Designing a helical minibinder against a peroxiredoxin

A positively charged arginine, set in a loop beside a histidine, stands out in a site otherwise rich in nonpolar side chains. The site belongs to our target, a peroxiredoxin from Sphingobacteriaceae, and the binder has 67 residues. Every structure and binding outcome here is computed, and none comes from an assay.

Target sequence: MSIFANQPAPDFQTMDISGNTVQLSAFKGSKVLLSFYRHVACPFTNLRFLELQKMDKSFRDMGLVVLAVYESSPDNLRRFSLGESFYARIIANPEFDLYTLYDIELNTLKILYSMYKGAYAKAKEGHKKFKEKFEPEGHINLLGGDFLIDEAGIVKYPYYNQYLGDHLPVKNILQFVNNEPLQIAPFNC

Starting binder: SLIERAREFLRQVLEVIKSEGITDEEDIREILEFAMEFLIIEFGDFDDEDLEELYEEFERVFDEARR

Folding the sequences together gives this model.
Amino acid sequence: MSIFANQPAPDFQTMDISGNTVQLSAFKGSKVLLSFYRHVACPFTNLRFLELQKMDKSFRDMGLVVLAVYESSPDNLRRFSLGESFYARIIANPEFDLYTLYDIELNTLKILYSMYKGAYAKAKEGHKKFKEKFEPEGHINLLGGDFLIDEAGIVKYPYYNQYLGDHLPVKNILQFVNNEPLQIAPFNC
Amino acid sequence: SLIERAREFLRQVLEVIKSEGITDEEDIREILEFAMEFLIIEFGDFDDEDLEELYEEFERVFDEARR
Repeated sequence: MSIFANQPAPDFQTMDISGNTVQLSAFKGSKVLLSFYRHVACPFTNLRFLELQKMDKSFRDMGLVVLAVYESSPDNLRRFSLGESFYARIIANPEFDLYTLYDIELNTLKILYSMYKGAYAKAKEGHKKFKEKFEPEGHINLLGGDFLIDEAGIVKYPYYNQYLGDHLPVKNILQFVNNEPLQIAPFNC
Repeated sequence: SLIERAREFLRQVLEVIKSEGITDEEDIREILEFAMEFLIIEFGDFDDEDLEELYEEFERVFDEARR
């Protein structure tokens, strides 16, 4: 069952790639962006990482906690040096249990739909940014999700990604952190 | 291996074609072509041997889908 707005965020405890404990409930008192990505070799995931990395200082200054979950091994995540270039807590979850906890979607039809909508050109841009190739990990038909969680640990906006390269826009993250109304386009009906 | 994972995806696409009741050969070919584009994106640079095997698998899946 999908996570709905205004419910408590399901708690979990894990380790980030630096070996530090991550307990979601321990971040109460702070706003949290919790994101679930495909594997680290995915060009769409890499473009998203670069987009968020540009916000490093702004998000840090605003006190936003950023947790990024990848369906990749810790070794591959460390080889990409993700944690050294952005303050986010990088979480390896090749076990897929956190994805199951948040009901992140596996959907081959939506992958095919992404290609129909012209995802190829965007993927080429992502490949240009990361020249080293690793064999893809995890579920090939995995989409993703972005969750905005308030200071009380309540999910204020669950954003399930509907196609490759679909991620919660940075402007909506900024609206949330600034206590502004979220002006998100309606789900495609 | 990379090619084995690609075959798995094409089998998933075959199951989508069947479950959606798609029987038109032109539609089946188009869907499989999108699947091939995705595999090339997802796995990056296939070597020539793997690319040959991938197109052979495409033809096998296409034949099975249109039966």

All substitutions are in the binder. Each variant is built on and compared with the reference, meaning the best design so far, initially the starting binder.

Problem. Is predicted binding diminished in the variant with Ser1 to Ala, Gln12 to Ala and Phe43 to Val?

Solution. Yes, diminished. In helix 1, Ala12 still rests against target Thr108 but loses the hydrogen bond to it. In helix 2, Val43 hardly reaches target Pro136 and Ile140, which the phenylalanine ring covers. Lost packing is a plausible cause, though no substitution is tested alone.

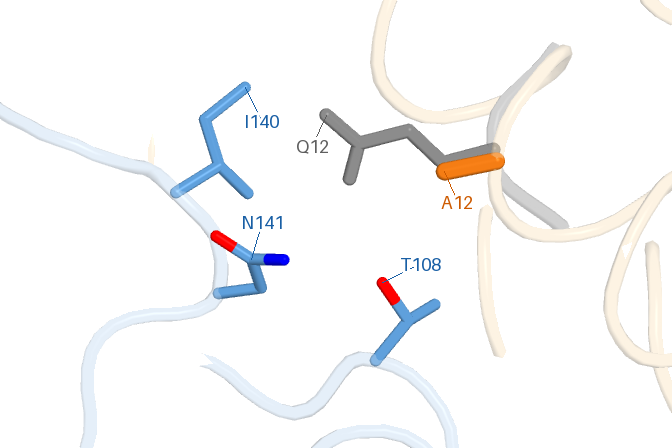
Gln12 to Ala, with the old side chain gray, the new one orange, and target Thr108, Ile140 and Asn141 blue. In every panel, a dashed line is a polar contact in that particular model; the discussion ignores those that don't recur across predictions.

Problem. Identify the impact of Val13 to Asn, Phe38 to Val and Ile41 to Gln on predicted binding strength.

Solution. It decreases sharply, and no reliable bound arrangement emerges. In the reference, Val13 meets target Leu112, Phe38 sits among target Ile111, Met115, Ile140 and Leu164, and Ile41 lies against target Met115, Tyr120 and Ala123. Smaller or polar replacements probably suit this greasy surface poorly.

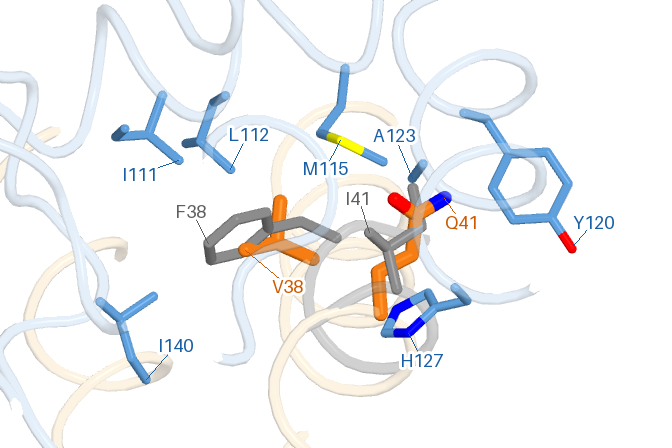
Ile41 to Gln and Phe38 to Val, with target Ile111, Met115, Tyr120 and Ile140.

Problem. True or false: the variant with Ser1 to Tyr and Glu42 to Ser is predicted to bind less tightly than the reference.

Solution. True, far less tightly, and the binder cannot be placed with confidence. Ser1 only grazes target Glu135, whereas Glu42, in helix 2, forms a salt bridge with target Arg38 and a hydrogen bond to target His39. Losing that carboxylate seems the likelier cause.

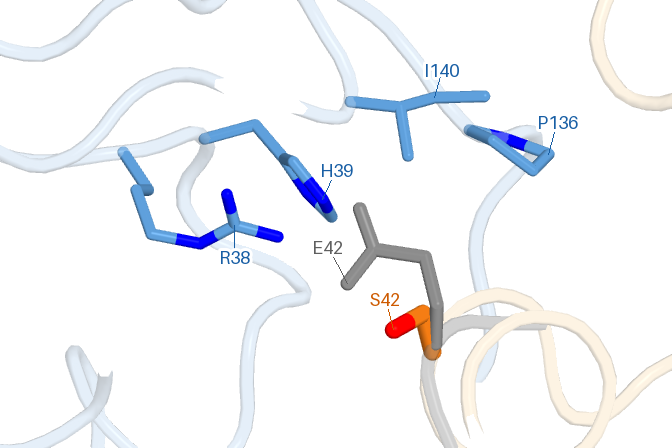
Glu42 to Ser, with target Arg38 and His39.

Problem. Is modelled binding diminished by Arg5 to Met and Phe38 to Thr?

Solution. Yes, it is. Arg5, in helix 1, donates hydrogen bonds to the backbone of target Pro136 and Gly138; methionine cannot, and instead leans on target Pro136 and Glu137. Thr38 merely skims the patch that phenylalanine fills. New salt bridges from binder Asp47 and Asp50 to target Lys133 apparently fail to compensate.

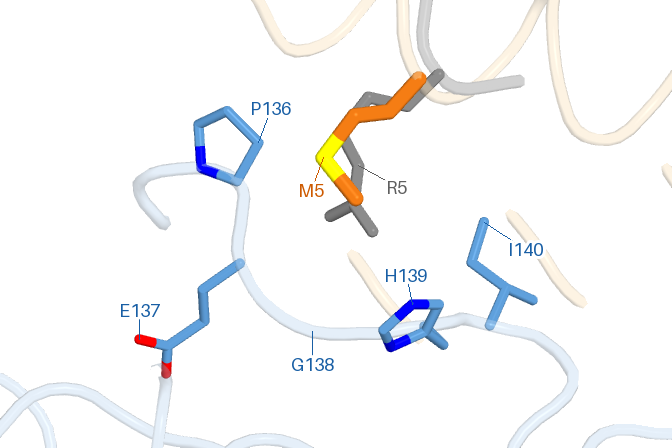
Arg5 to Met, with target Pro136, Glu137 and Gly138.

Problem. Identify the impact of Ala35 to Leu and Ile41 to Met on computed binding strength.

Solution. It decreases. Leu35 gains packing against target Leu112. Met41 keeps target Tyr120 and Ala123 and adds Lys124, but loses target Met115 and the backbone hydrogen bond to His127. Binder Leu2 and Arg5 also lose hydrogen bonds, suggesting that the combination shifts how the binder sits.

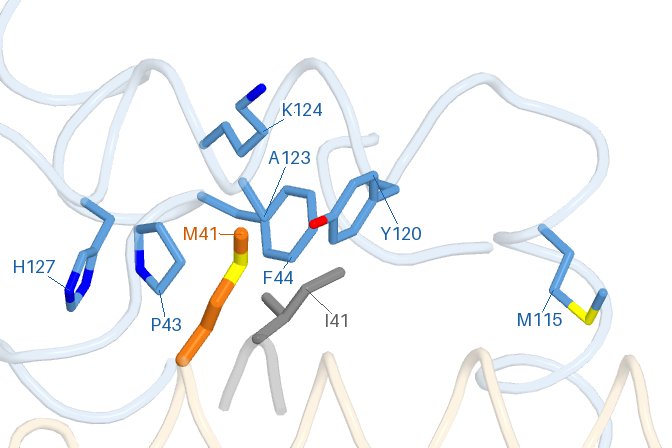
Ile41 to Met, with target Met115, Tyr120, Lys124 and His127.

Problem. True or false: Phe9 to Asp with Gln12 to Tyr gives looser predicted binding than the reference.

Solution. True, much looser, with no trustworthy model of the complex. In the reference, Phe9 anchors helix 1 against target Thr108, Ile111 and Ile140. A charge is probably costly in that mostly nonpolar spot, although the bulky Tyr12 may contribute.

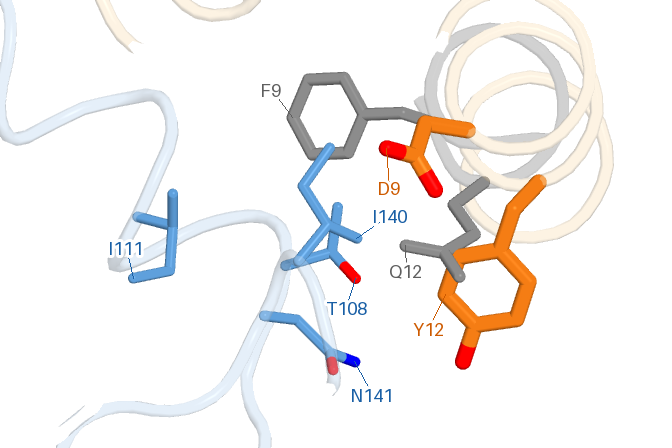
Phe9 to Asp and Gln12 to Tyr, with target Thr108, Ile111 and Ile140.

Problem. Is predicted binding diminished in the variant with Leu2 to Arg and Phe34 to Leu?

Solution. No; it is enhanced, and this variant becomes the reference. At the start of helix 1, Arg2 forms a salt bridge with target Glu135, replacing leucine's packing and backbone hydrogen bond. In helix 2, Leu34 retains phenylalanine's contacts with target Met115 and Tyr116. The charge pair is an attractive explanation, but either substitution could be responsible.

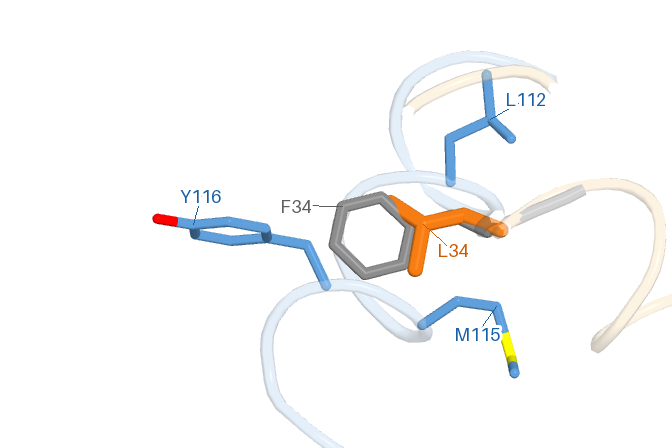
Phe34 to Leu, with target Leu112, Met115 and Tyr116.

Problem. Identify the impact of Leu34 to Tyr and Ile41 to Leu on expected binding strength.

Solution. It is essentially unaffected, so the reference stays. Tyr34 meets the same target pair, Met115 and Tyr116. Leu41 keeps isoleucine's packing partners and adds target Phe44, while losing the backbone hydrogen bond to target His127. Both positions seem to tolerate other sizeable hydrophobic side chains.

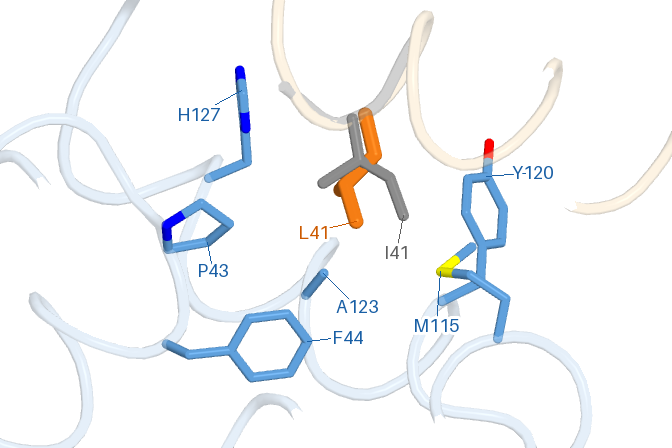
Ile41 to Leu, with target Phe44, Met115, Tyr120 and His127.

Problem. True or false: the variant with Arg2 to Asn and Glu42 to Asp is modelled to bind less tightly than the reference.

Solution. True, by a wide margin. Asn2 gives up the salt bridge with target Glu135 and rests on target Pro136. Asp42 keeps the polar links to target Arg38 and His39, but the shorter side chain loses packing against target His39 and Pro136. These changes only partly explain so large a drop.

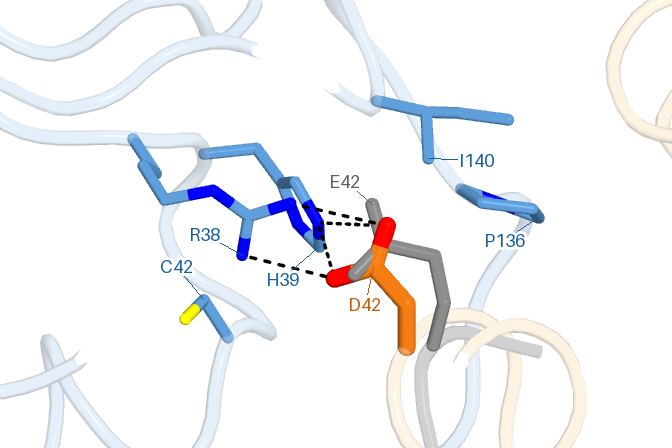
Glu42 to Asp, with target Arg38, His39 and Pro136.

Problem. Is computed binding diminished by Ile31 to Val, Leu34 to Glu and Glu42 to Met?

Solution. Yes, greatly. Met42 settles against target Cys42, Pro43 and Phe44, abandoning the polar links to target Arg38 and His39. Glu34 keeps target Tyr116 but loses Met115, while binder position 31 only brushes target Leu112 either way. Removing a paired charge and adding one beside a nonpolar surface may both hurt.

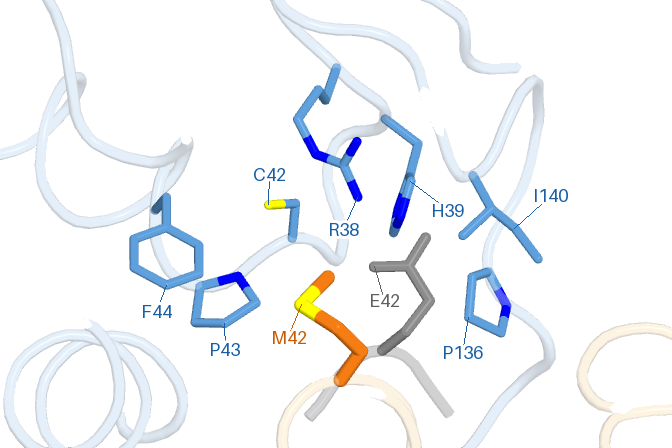
Glu42 to Met, with target Arg38, His39, Cys42, Pro43 and Phe44.

Problem. Identify the impact of Val16 to Ile, Ile41 to His and Glu42 to Gln on predicted binding strength.

Solution. It falls steeply. Ile16 preserves valine's contacts with target Thr108 and Leu109, but His41 retains only target Tyr120. Gln42 forms hydrogen bonds with target Arg38 and His39 yet, being neutral, makes no salt bridge. The lost packing and lost charge are both suspects.

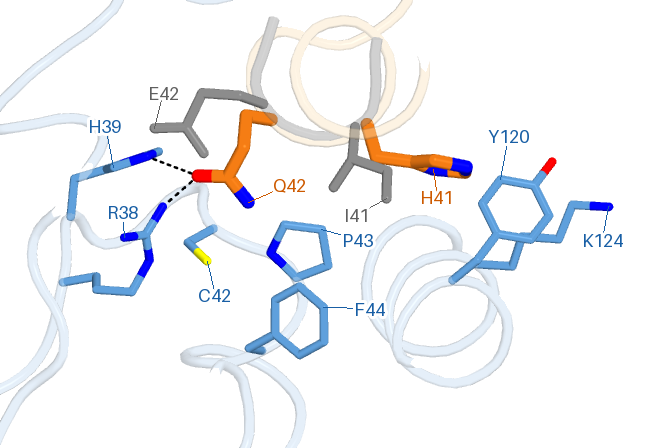
Ile41 to His and Glu42 to Gln, with target Arg38, His39 and Tyr120.

Problem. True or false: the variant with Gln12 to Asp and Arg60 to Asp is expected to bind less tightly than the reference.

Solution. False; it is predicted to bind more tightly and becomes the reference. Asp12 stays against target Thr108 without glutamine's hydrogen bond, so that bond appears dispensable. Binder position 60, in helix 3, has no lasting target contact before or after. The contacts do not explain the gain.

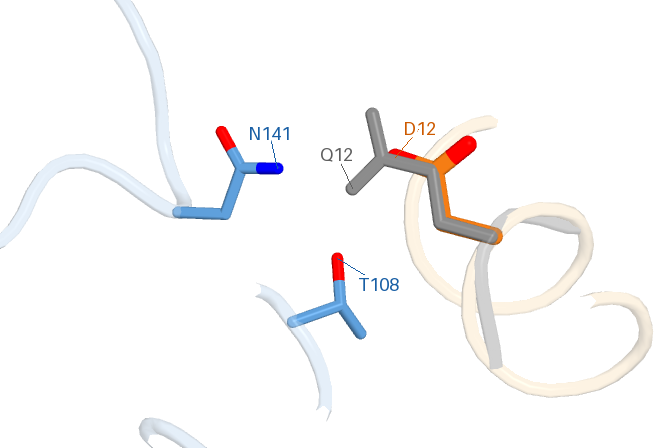
Gln12 to Asp, with target Thr108 and Asn141.

Problem. Is modelled binding diminished by Asp12 to Glu, Val16 to Glu and Glu42 to Met?

Solution. Yes, diminished. Binder positions 12 and 16 both let go of target Thr108, though Glu16 still meets target Leu109. Met42 again trades the polar links to target Arg38 and His39 for packing against target Pro43 and Phe44, which appears to be a poor exchange.

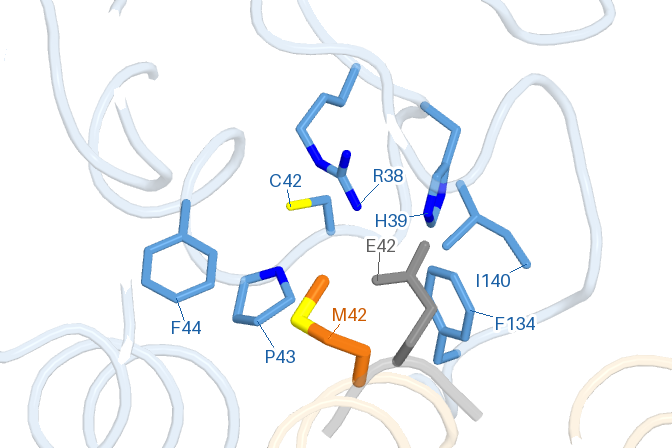
Glu42 to Met, with target Arg38, His39, Pro43 and Phe44.

Problem. Identify the impact of Asp12 to Asn and Leu34 to Ala on computed binding strength.

Solution. It decreases. Asn12 no longer holds against target Thr108, and binder Val16 loses that contact too. Ala34 reaches target Met115 but, unlike leucine, not Tyr116. Thinner coverage of this target helix may be the reason, despite some new contacts nearby.

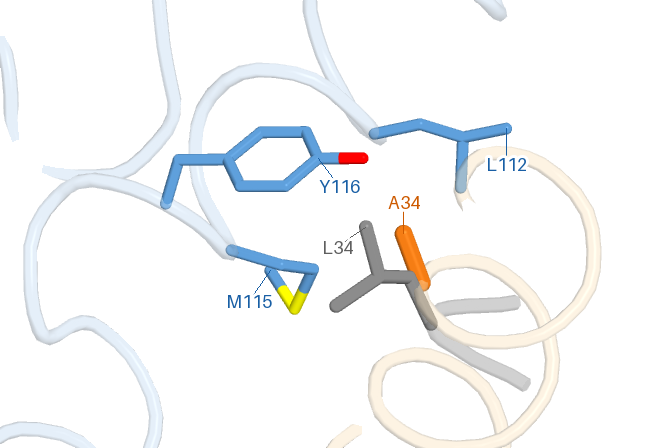
Leu34 to Ala, with target Leu112, Met115 and Tyr116.

Problem. True or false: Ala35 to Gly, Ile41 to Met and Glu49 to Asp together give looser predicted binding than the reference.

Solution. False; predicted binding is tighter, and this variant becomes the reference. Met41 keeps target Met115, Tyr120 and Ala123 and adds Phe44, though the backbone hydrogen bond to target His127 goes. Gly35, like alanine, scarcely meets target Leu112, and binder position 49 makes no stable contact either way. Recall that Met41 fares worse alongside Leu35. A small residue at 35 may let methionine seat better, but the two designs also differ elsewhere.

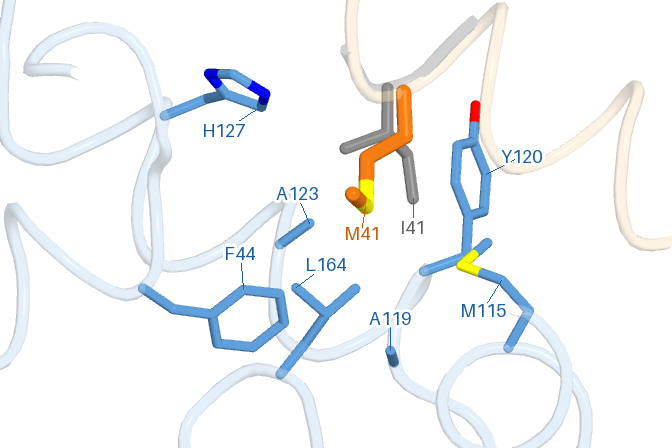
Ile41 to Met, with target Phe44, Met115, Tyr120 and Ala123.

This last variant is the best overall, with a confidently modelled interface and far better predicted binding than the starting binder. It carries forward Arg2, Asp12, Leu34, Gly35, Met41, Asp49 and Asp60.

Final binder: SRIERAREFLRDVLEVIKSEGITDEEDIREILELGMEFLIMEFGDFDDDDLEELYEEFEDVFDEARR

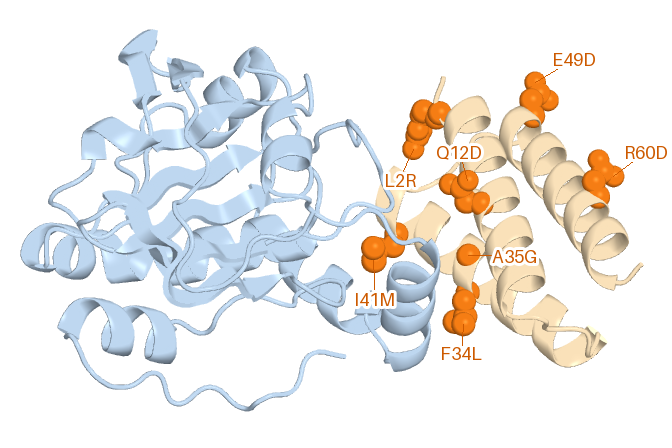
The final complex, with the target pale blue, the binder pale orange and side chains that differ from the start as orange spheres.

What, then, does this target want? The predictions favor a hydrophobic face built from two binder helices. Phe9, Val13 and Val16 cover target Thr108, Leu109, Ile111 and Leu112, while Phe38 and Phe43 gather around target Ile140. Binder position 34 suits leucine or an aromatic ring against target Met115 and Tyr116. Position 41 suits isoleucine, leucine or methionine, the last favored in company with Gly35.

Around that face, the predictions favor binder Glu42 paired with target Arg38 and His39, Arg2 opposite target Glu135, and Arg5 bonded to the target's loop backbone. They disfavor shrinking the phenylalanines at 9, 38 and 43, putting polar side chains into the hydrophobic face, and replacing Glu42, even with aspartate or glutamine. Because every variant combines substitutions, each of these preferences remains an inference.